# Fitting a nanobody to the strand surface of Rv3118

The site on Rv3118, an uncharacterized protein from Mycobacterium tuberculosis, mixes exposed hydrophobic side chains with arginines and acids, mostly on beta strands. A binder has to cover the greasy patches without stranding the charges between them. All structures and binding effects here come from computation, with no experimental measurement.

Target sequence: MCSGPKQGLTLPASVDLEKETVITGRVVDGDGQAVGGAFVRLLDSSDEFTAEVVASATGDFRFFAAPGSWTLRALSAAGNGDAVVQPSGAGIHEVDVKIT

Starting nanobody: QVQLVESGGGLVQAGGSLRLSCAASGISIRDYAMAWYRQDPGKQRALVARISKKGKTYYDDSVKGRFTISRDNAKNTVHLQMNSLKPEDTAVYYCNADSERLRGFYWGQGTQVTVSS

Co-folded model of the target and the binder:
């Protein structure tokens, strides 16, 4: 099950990392500066839309998604970018998306 | 020139309903994923509901079970049925067309929805 909950800075206490697969990261620009407010899309292995969230003011985003291959696509006025993440199981999987 | 024109917004009491409509011209919506976004003051637009070219729907968790997105490709329109409205649903709502193959989004001018308690 894939979802894009409201973006916050911390995981809710109810998240069971033994069972849940969490994809997190930040949207950053070419200088490594955080990019707030970007749209971040989760695309499945067939490049199909699954979910979208808005990165926080500090660029943070979070998705719950099944293990497998996912593409994160950041869309912003400052530019766009993609990153691939391949969580193999439960736990936190961190990946930043660099826009250009 | 592509235009998306929203209508159906307004003032409604909590618990009430509104139906937003989006009429597209300059494109055939059958070739686009269509969506409704909302914008709160000082914030970026956020996705509320999306419907793919094939009719697959997505809803933000805050509106699931209350809002329904639909498309009518023959009339070139998209609708958002908003039931059980809450004061928290107050925002400007924007229609969006997304080609999925291209980076461009097309946006409407927005329609205000105000839900009083």
């Amino acid at each position: 099950m894939c979802s894009g909950p409201k973006q916050g800075l911390t995981l809710p206490a109810s998240v069971d990392l033994e069972k849940e697969t969490v994809i997190t990261g930040r949207v950053v620009d070419g200088d490594g500066q955080a990019v707030g407010g970007a749209f971040v899309r989760l695309l499945d292995s067939s490049d199909e839309f699954t979910a979208e969230v808005v990165a926080s003011a500090t660029g943070d985003f979070r998705f719950f998604a099944a293990p497998g291959s996912w593409t994160l696509r950041a869309l912003s006025a400052a530019g766009n970018g993609d990153a691939v993440v391949q969580p193999s199981g439960a736990g936190i999987h961190e990946v930043d998306v660099k826009i250009t | 020139q592509v235009q998306l024109v929203e209508s159906g917004g307004g003032l409604v009491q909590a618990g009430g309903s509104l139906r937003l409509s989006c009429a597209a011209s300059g494109i055939s919506i059958r070739d686009y994923a269509m969506a409704w976004y909302r914008q709160d003051p000082g914030k970026q637009r956020a996705l509320v509901a999306r419907i793919s070219k094939k009719g697959k729907t997505y809803y933000d968790d805050s509106v699931k079970g209350r809002f329904t997105i639909s498309r009518d490709n023959a009339k070139n329109t998209v609708h958002l049925q908003m039931n059980s409205l809450k004061p928290e649903d107050t925002a400007v709502y924007y229609c969006n067309a997304d080609s999925e193959r291209l980076r461009g989004f097309y946006w409407g001018q927005g329609t205000q929805v105000t839900v009083s308690s």

Numbering runs sequentially along each chain and follows no antibody scheme. At the start, the nanobody's framework residues Y37, Q44 and W107 surround target F39, while its L47, R50 and Y58 meet target F49. In CDR3, D98 pairs with target R41, and F105 lies against target R41 and L75. Each candidate adds mutations to the best design so far and is compared with it.

Candidate 1. Y58P with R103K ranks far worse, and no reliable binding pose emerges. Y58 in CDR2 had rested on target F49 and A51, while R103 in CDR3 only grazed target N80. Proline removes an aromatic ring and restricts the backbone, making it the likelier culprit, but the two mutations are not separated.

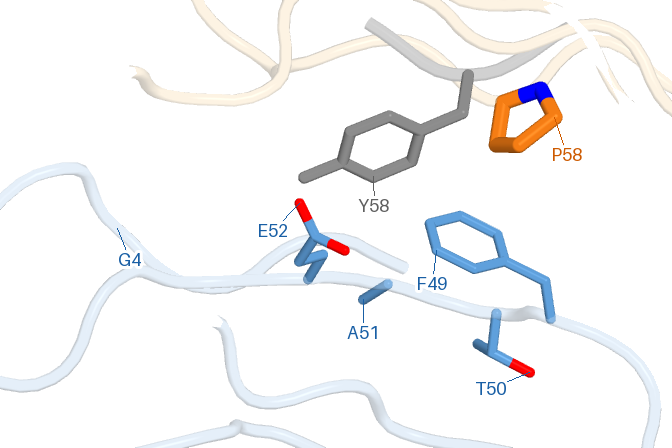
Y58P beside target F49, T50, A51 and E52, with the old side chain gray, the new one orange and target residues blue. Only one of the repeated predictions is pictured each time, with dashes for its possible hydrogen bonds; a bond that most other predictions lack is treated as absent in the text.

Candidate 2. R103Y has a positive predicted effect and is carried forward. Where arginine hardly reached target N80, tyrosine packs against target L75. A ring covering exposed leucine plausibly explains the gain, even though binder Q44 stops packing on target G37.

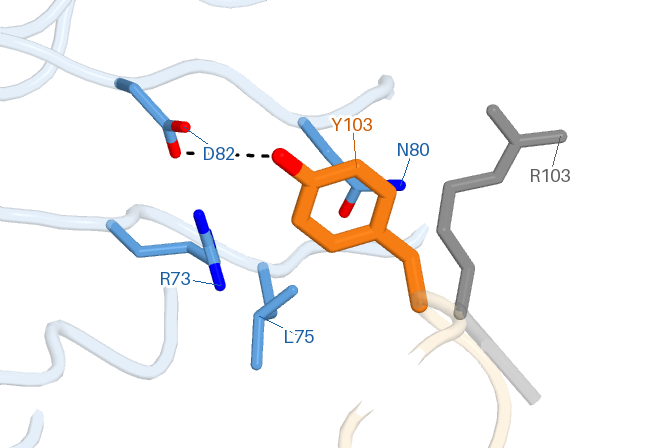
R103Y with target R73, L75, N80 and D82.

Candidate 3. Y103V ranks worse, so tyrosine stays. Valine gives up the contact with target L75 and finds no lasting replacement. Hydrophobicity alone seems insufficient here: the side chain also needs reach.

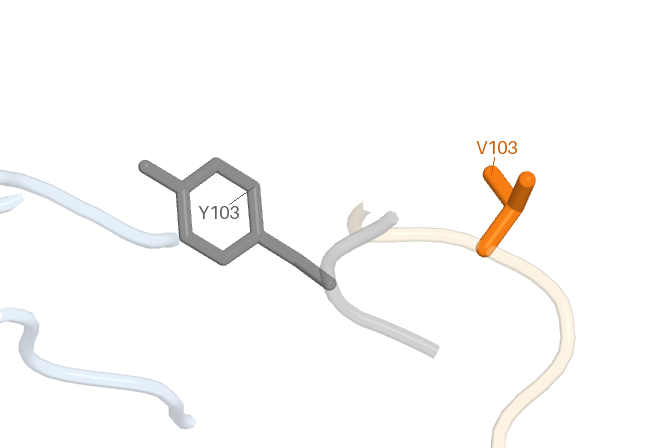
Y103V, with the old binder laid onto the new pose and no target residue near enough to draw.

Candidate 4. A33P with F105L ranks better, and both are kept. Position 33 in CDR1 has no stable target contact before or after. F105 had packed on target F39, R41 and L75, and leucine holds none of these steadily. Meanwhile, binder R101 forms a salt bridge with target D47 and lies against the like-charged target R73. CDR3 may have resettled, but neither mutation can be credited alone.

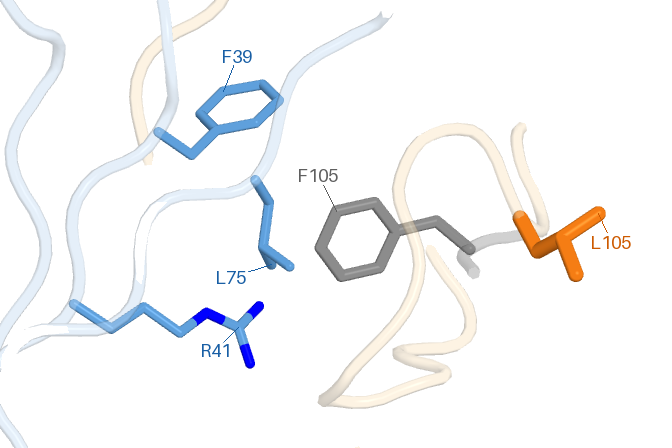
F105L with target F39, R41 and L75.

Candidate 5. For R50F, the predicted effect is strongly negative. R50 in CDR2 packs on target F49 but sits near the positive target R41. Phenylalanine could in principle keep the packing and remove the repulsion, yet the model finds no dependable pose. Arginine's length or polar tip may matter more than the apparent charge conflict.

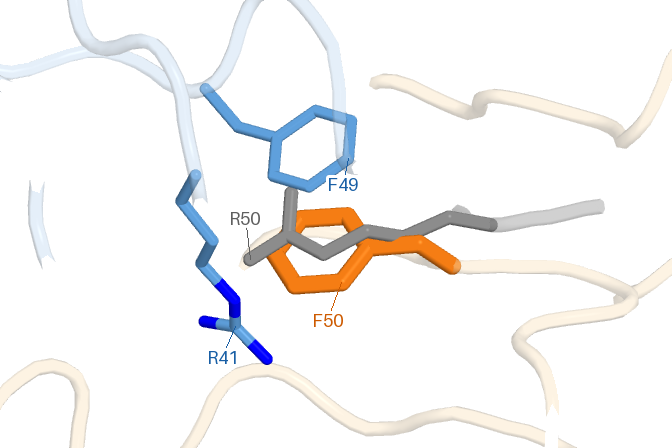
R50F with target R41 and F49.

Candidate 6. R50Y together with L102P ranks far worse. Tyrosine still packs on target F49 and removes the like-charge pairing, while proline loses the faint CDR3 contact with target L75 and N80. Binder R101 leaves target D47 and R73, although binder Y103 and L105 pick up target N80 and F39, respectively. Either mutation could be responsible, though the result fits a preference for arginine at 50.

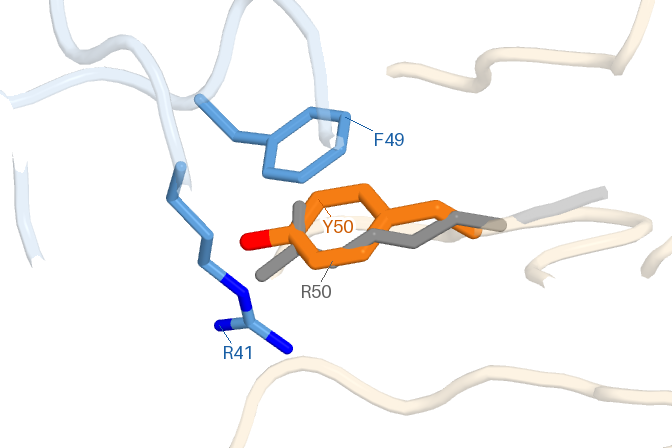
R50Y with target R41 and F49.

Candidate 7. Y32D has a large negative predicted effect, although neither residue at this CDR1 position holds a steady target contact. Binder R101 again loses target D47 and R73, while binder L105 gains target F39. The cause may be indirect, such as lost support for CDR3, but the contacts do not establish it.

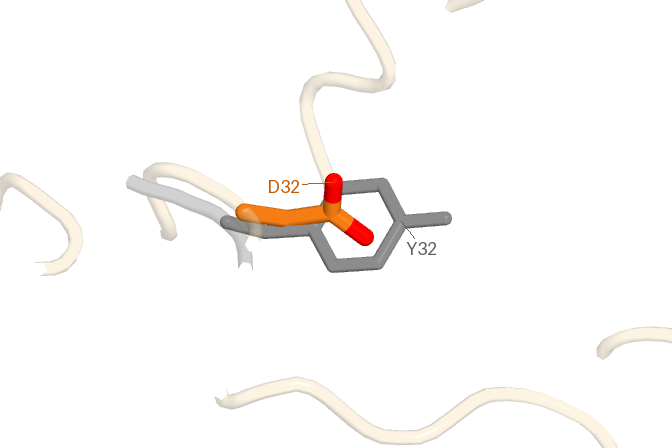
Y32D, with no target residue close enough to show.

Candidate 8. L102Y leaves the ranking about level and is not adopted. Like leucine, tyrosine only brushes target L75 and N80, so the larger ring appears to add little useful packing. A new backbone hydrogen bond between binder E100 and target R73 brings no clear benefit.

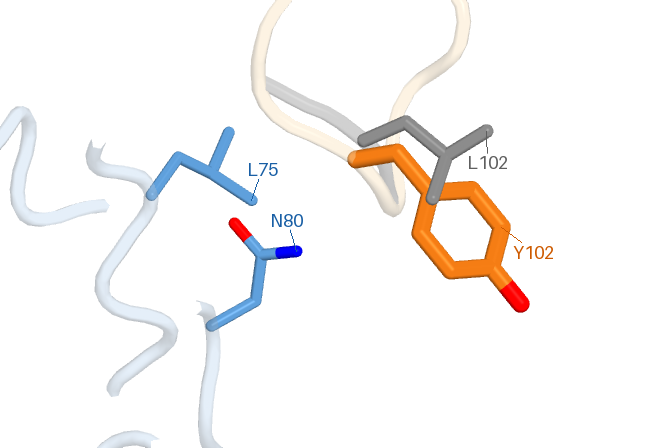
L102Y with target L75 and N80.

Candidate 9. D98E ranks far worse despite conserving the charge. Glutamate keeps the salt bridge to target R41 and also packs against it. Binder S99 gains a backbone hydrogen bond with R41, and binder R101 trades target D47 for N80 and D82, while binder Q44 loses target F39. One extra methylene may force the surrounding interface into a poorer fit, even as new polar contacts appear.

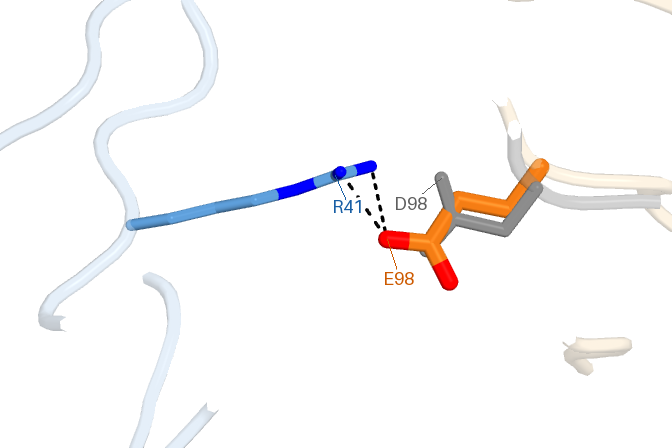
D98E with target R41.

Candidate 10. With D98S, the predicted effect is sharply negative and no credible pose remains. Serine is small and polar but cannot form aspartate's salt bridge with target R41. Alongside the glutamate result, this suggests that both charge and length matter.

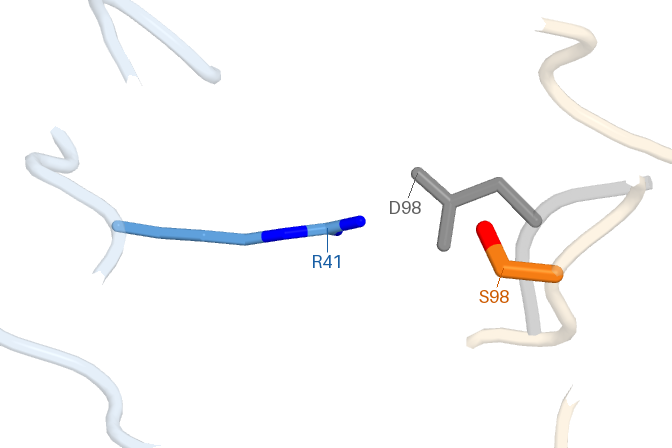
D98S with target R41, the variant laid onto the earlier design's pose.

Candidate 11. G104K ranks better and joins the best design so far. Neither glycine nor lysine touches the target steadily, but the neighboring Y103 now hydrogen-bonds to target R73 and packs on target R73 and N80. Replacing flexible glycine may steer CDR3 into a shape that presents the tyrosine better. Binder R101 gives up target D47 and R73, so those contacts are evidently dispensable.

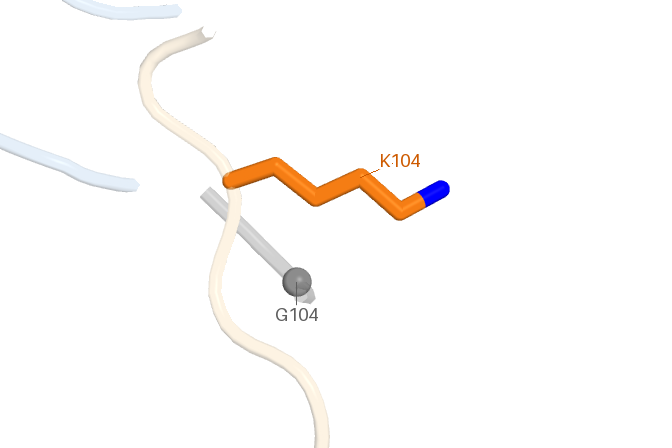
G104K, with the old binder laid onto the new pose and no target residue within drawing range.

Candidate 12. L105V has a negative predicted effect. In the best design so far, L105 packs on target F39 and L75, and the shorter valine holds neither. Binder Y103 also loses target R73 and N80 as binder R101 returns to target D47 and R73. Leucine may help maintain the loop arrangement that suits Y103.

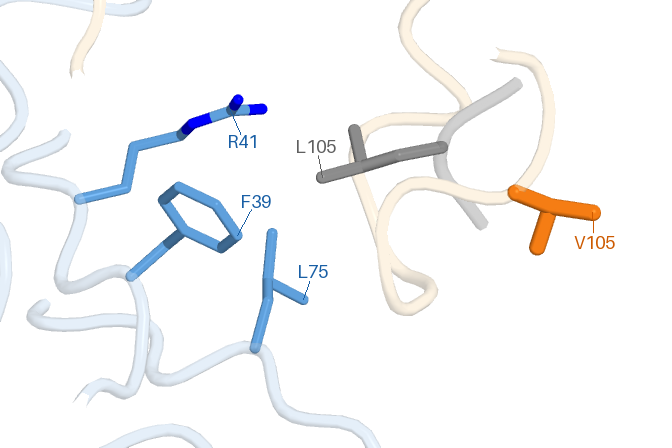
L105V with target F39, R41 and L75.

Candidate 13. Combining R50G and Y58P ranks far worse, leaving no trustworthy pose. Both original CDR2 side chains lie on target F49, and Y58 also covers target T50 and A51. Stripping that packing and altering the backbone's flexibility could each hurt, and the mutations' shares are unknown.

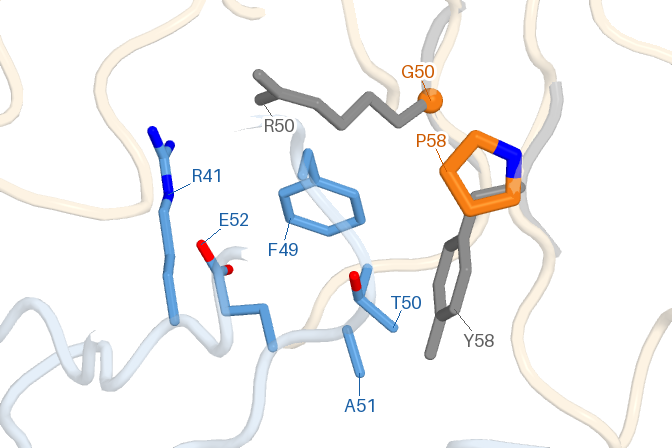
R50G and Y58P with target R41, F49, T50, A51 and E52, the variant laid onto the earlier design's pose.

Candidate 14. The predicted effect of D98Q plus L105I is strongly negative, and the binder has no well-defined placement. Glutamine removes the charge that paired with target R41, while isoleucine moves the branch point of the side chain that covered target F39 and L75. The earlier changes at 98 suggest that glutamine could suffice to explain this, leaving isoleucine's effect open.

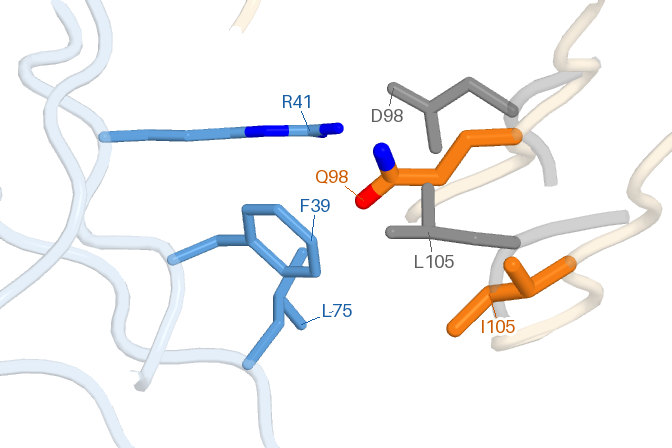
D98Q and L105I with target F39, R41 and L75, the variant laid onto the earlier design's pose.

Candidate 15. Y58M with Y103D ranks far worse. Methionine retains target F49 and T50 but loses A51. Y103 had packed across target R73, L75, N80 and D82, hydrogen-bonding to R73 and D82. Aspartate keeps only the L75 packing and makes a backbone hydrogen bond with N80. It covers less surface and brings negative charge toward target D82, though the methionine may also contribute to the decline.

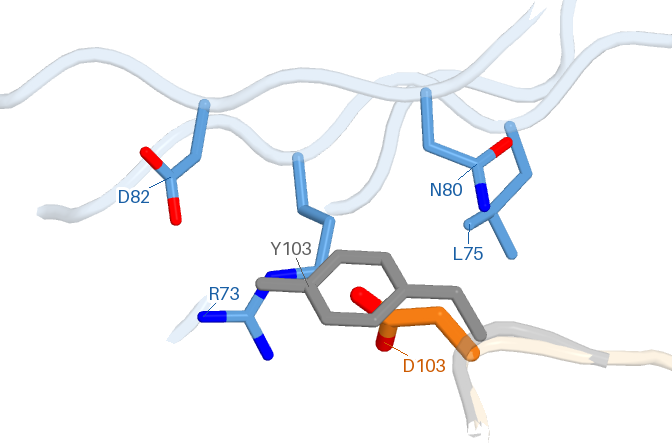
Y103D with target R73, L75, N80 and D82.

Candidate 16. I29V is predicted to be roughly neutral and is not kept. This CDR1 position makes no persistent target contact with either side chain, so trimming one carbon plausibly matters little. Binder L47 gains packing on target E52 without a clear change in rank.

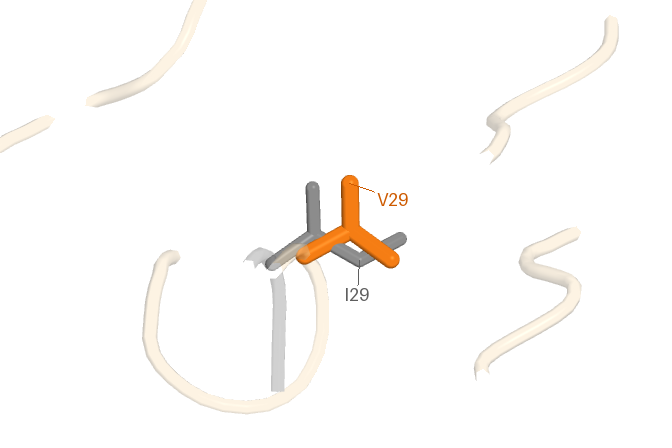
I29V, with no target residue near enough to appear.

Candidate 17. D98N ranks far worse, with no convincing pose. Asparagine nearly matches aspartate in size and shape but is neutral. This is the clearest sign that the charge facing target R41 matters and that hydrogen-bonding ability cannot replace it.

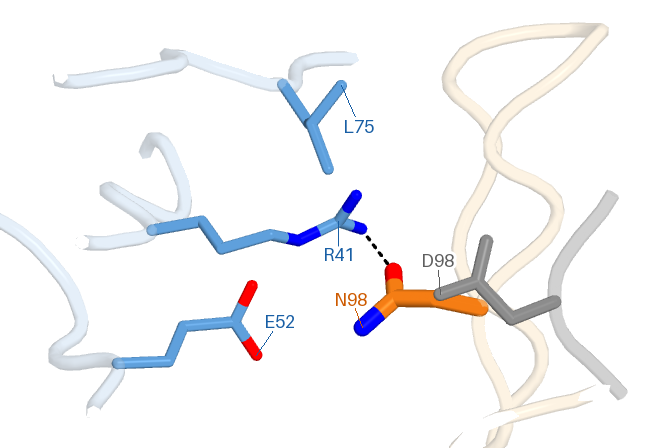
D98N with target R41, E52 and L75.

Candidate 18. For L105M, the predicted effect is negative. Methionine still reaches target F39 but loses target L75, and binder Y103 loses its hydrogen bond to target R73. Leucine's forked tip seems to span the two hydrophobic residues better than a flexible, unbranched chain.

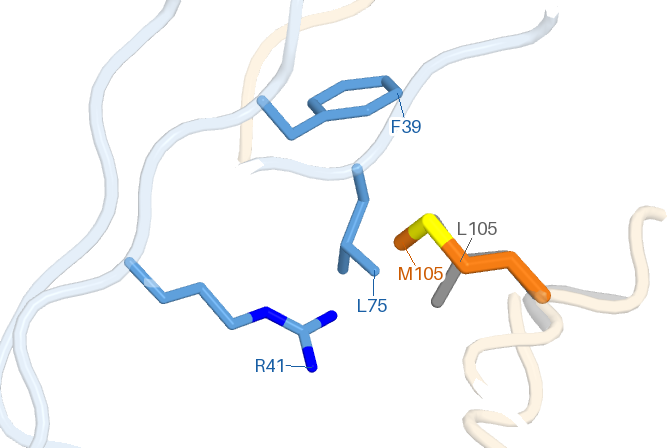
L105M with target F39, R41 and L75.

Candidate 19. D98Y ranks far worse and yields no reliable pose. An aromatic ring can stack against arginine, but here it replaces the salt bridge to target R41 and adds bulk where even glutamate appears too long.

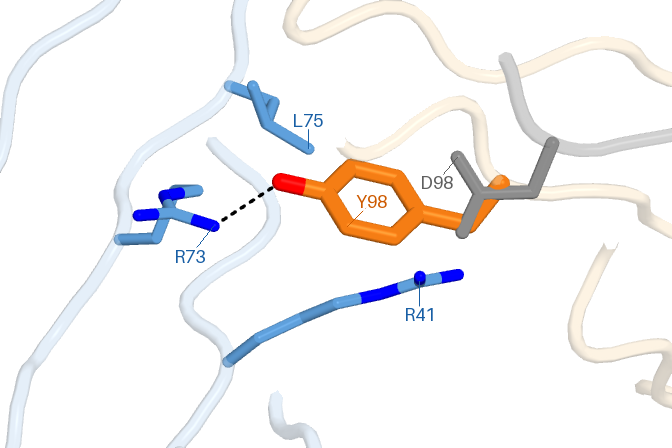
D98Y with target R41, R73 and L75.

The overall best design is candidate 11, carrying A33P, R103Y, G104K and F105L. It ranks far better than the starting nanobody, and its interface is predicted with confidence.

Final sequence: QVQLVESGGGLVQAGGSLRLSCAASGISIRDYPMAWYRQDPGKQRALVARISKKGKTYYDDSVKGRFTISRDNAKNTVHLQMNSLKPEDTAVYYCNADSERLYKLYWGQGTQVTVSS

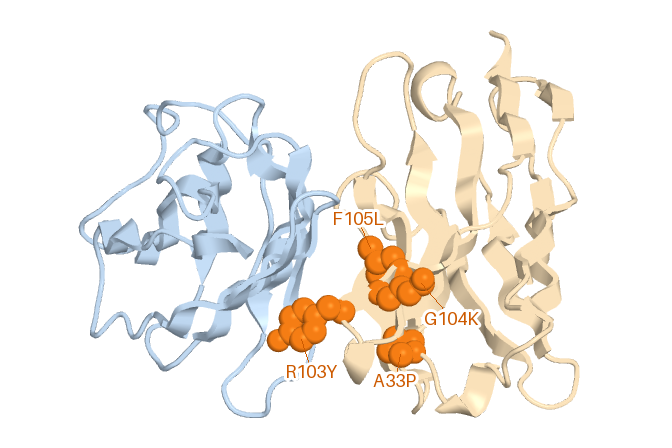
The final complex, with the target pale blue, the binder pale orange and side chains that differ from the start as orange spheres.

The predictions favor a short acid opposite target R41: aspartate at binder position 98 outranks the longer acid and every neutral replacement tried. They favor tyrosine at 103, whose ring covers target L75 while the residue hydrogen-bonds to target R73 and D82. At 105, leucine spans target F39 and L75 better than valine or methionine. Lysine at 104 beats glycine, apparently by shaping the loop, while proline at 33 is supported only in combination with F105L.

Around target F49, the predictions favor keeping binder R50, despite its like-charged neighbor, and Y58, although that residue was changed only alongside others. The unmutated framework supplies the rest, with binder Y37, Q44, R45 and W107 around target F39, Y37 hydrogen-bonded to target E52, and L47 on target F49. The changes to avoid are resizing or neutralizing D98, shrinking Y103, putting a ring in place of R50, and making Y32 acidic, even though it has no steady contact with the target.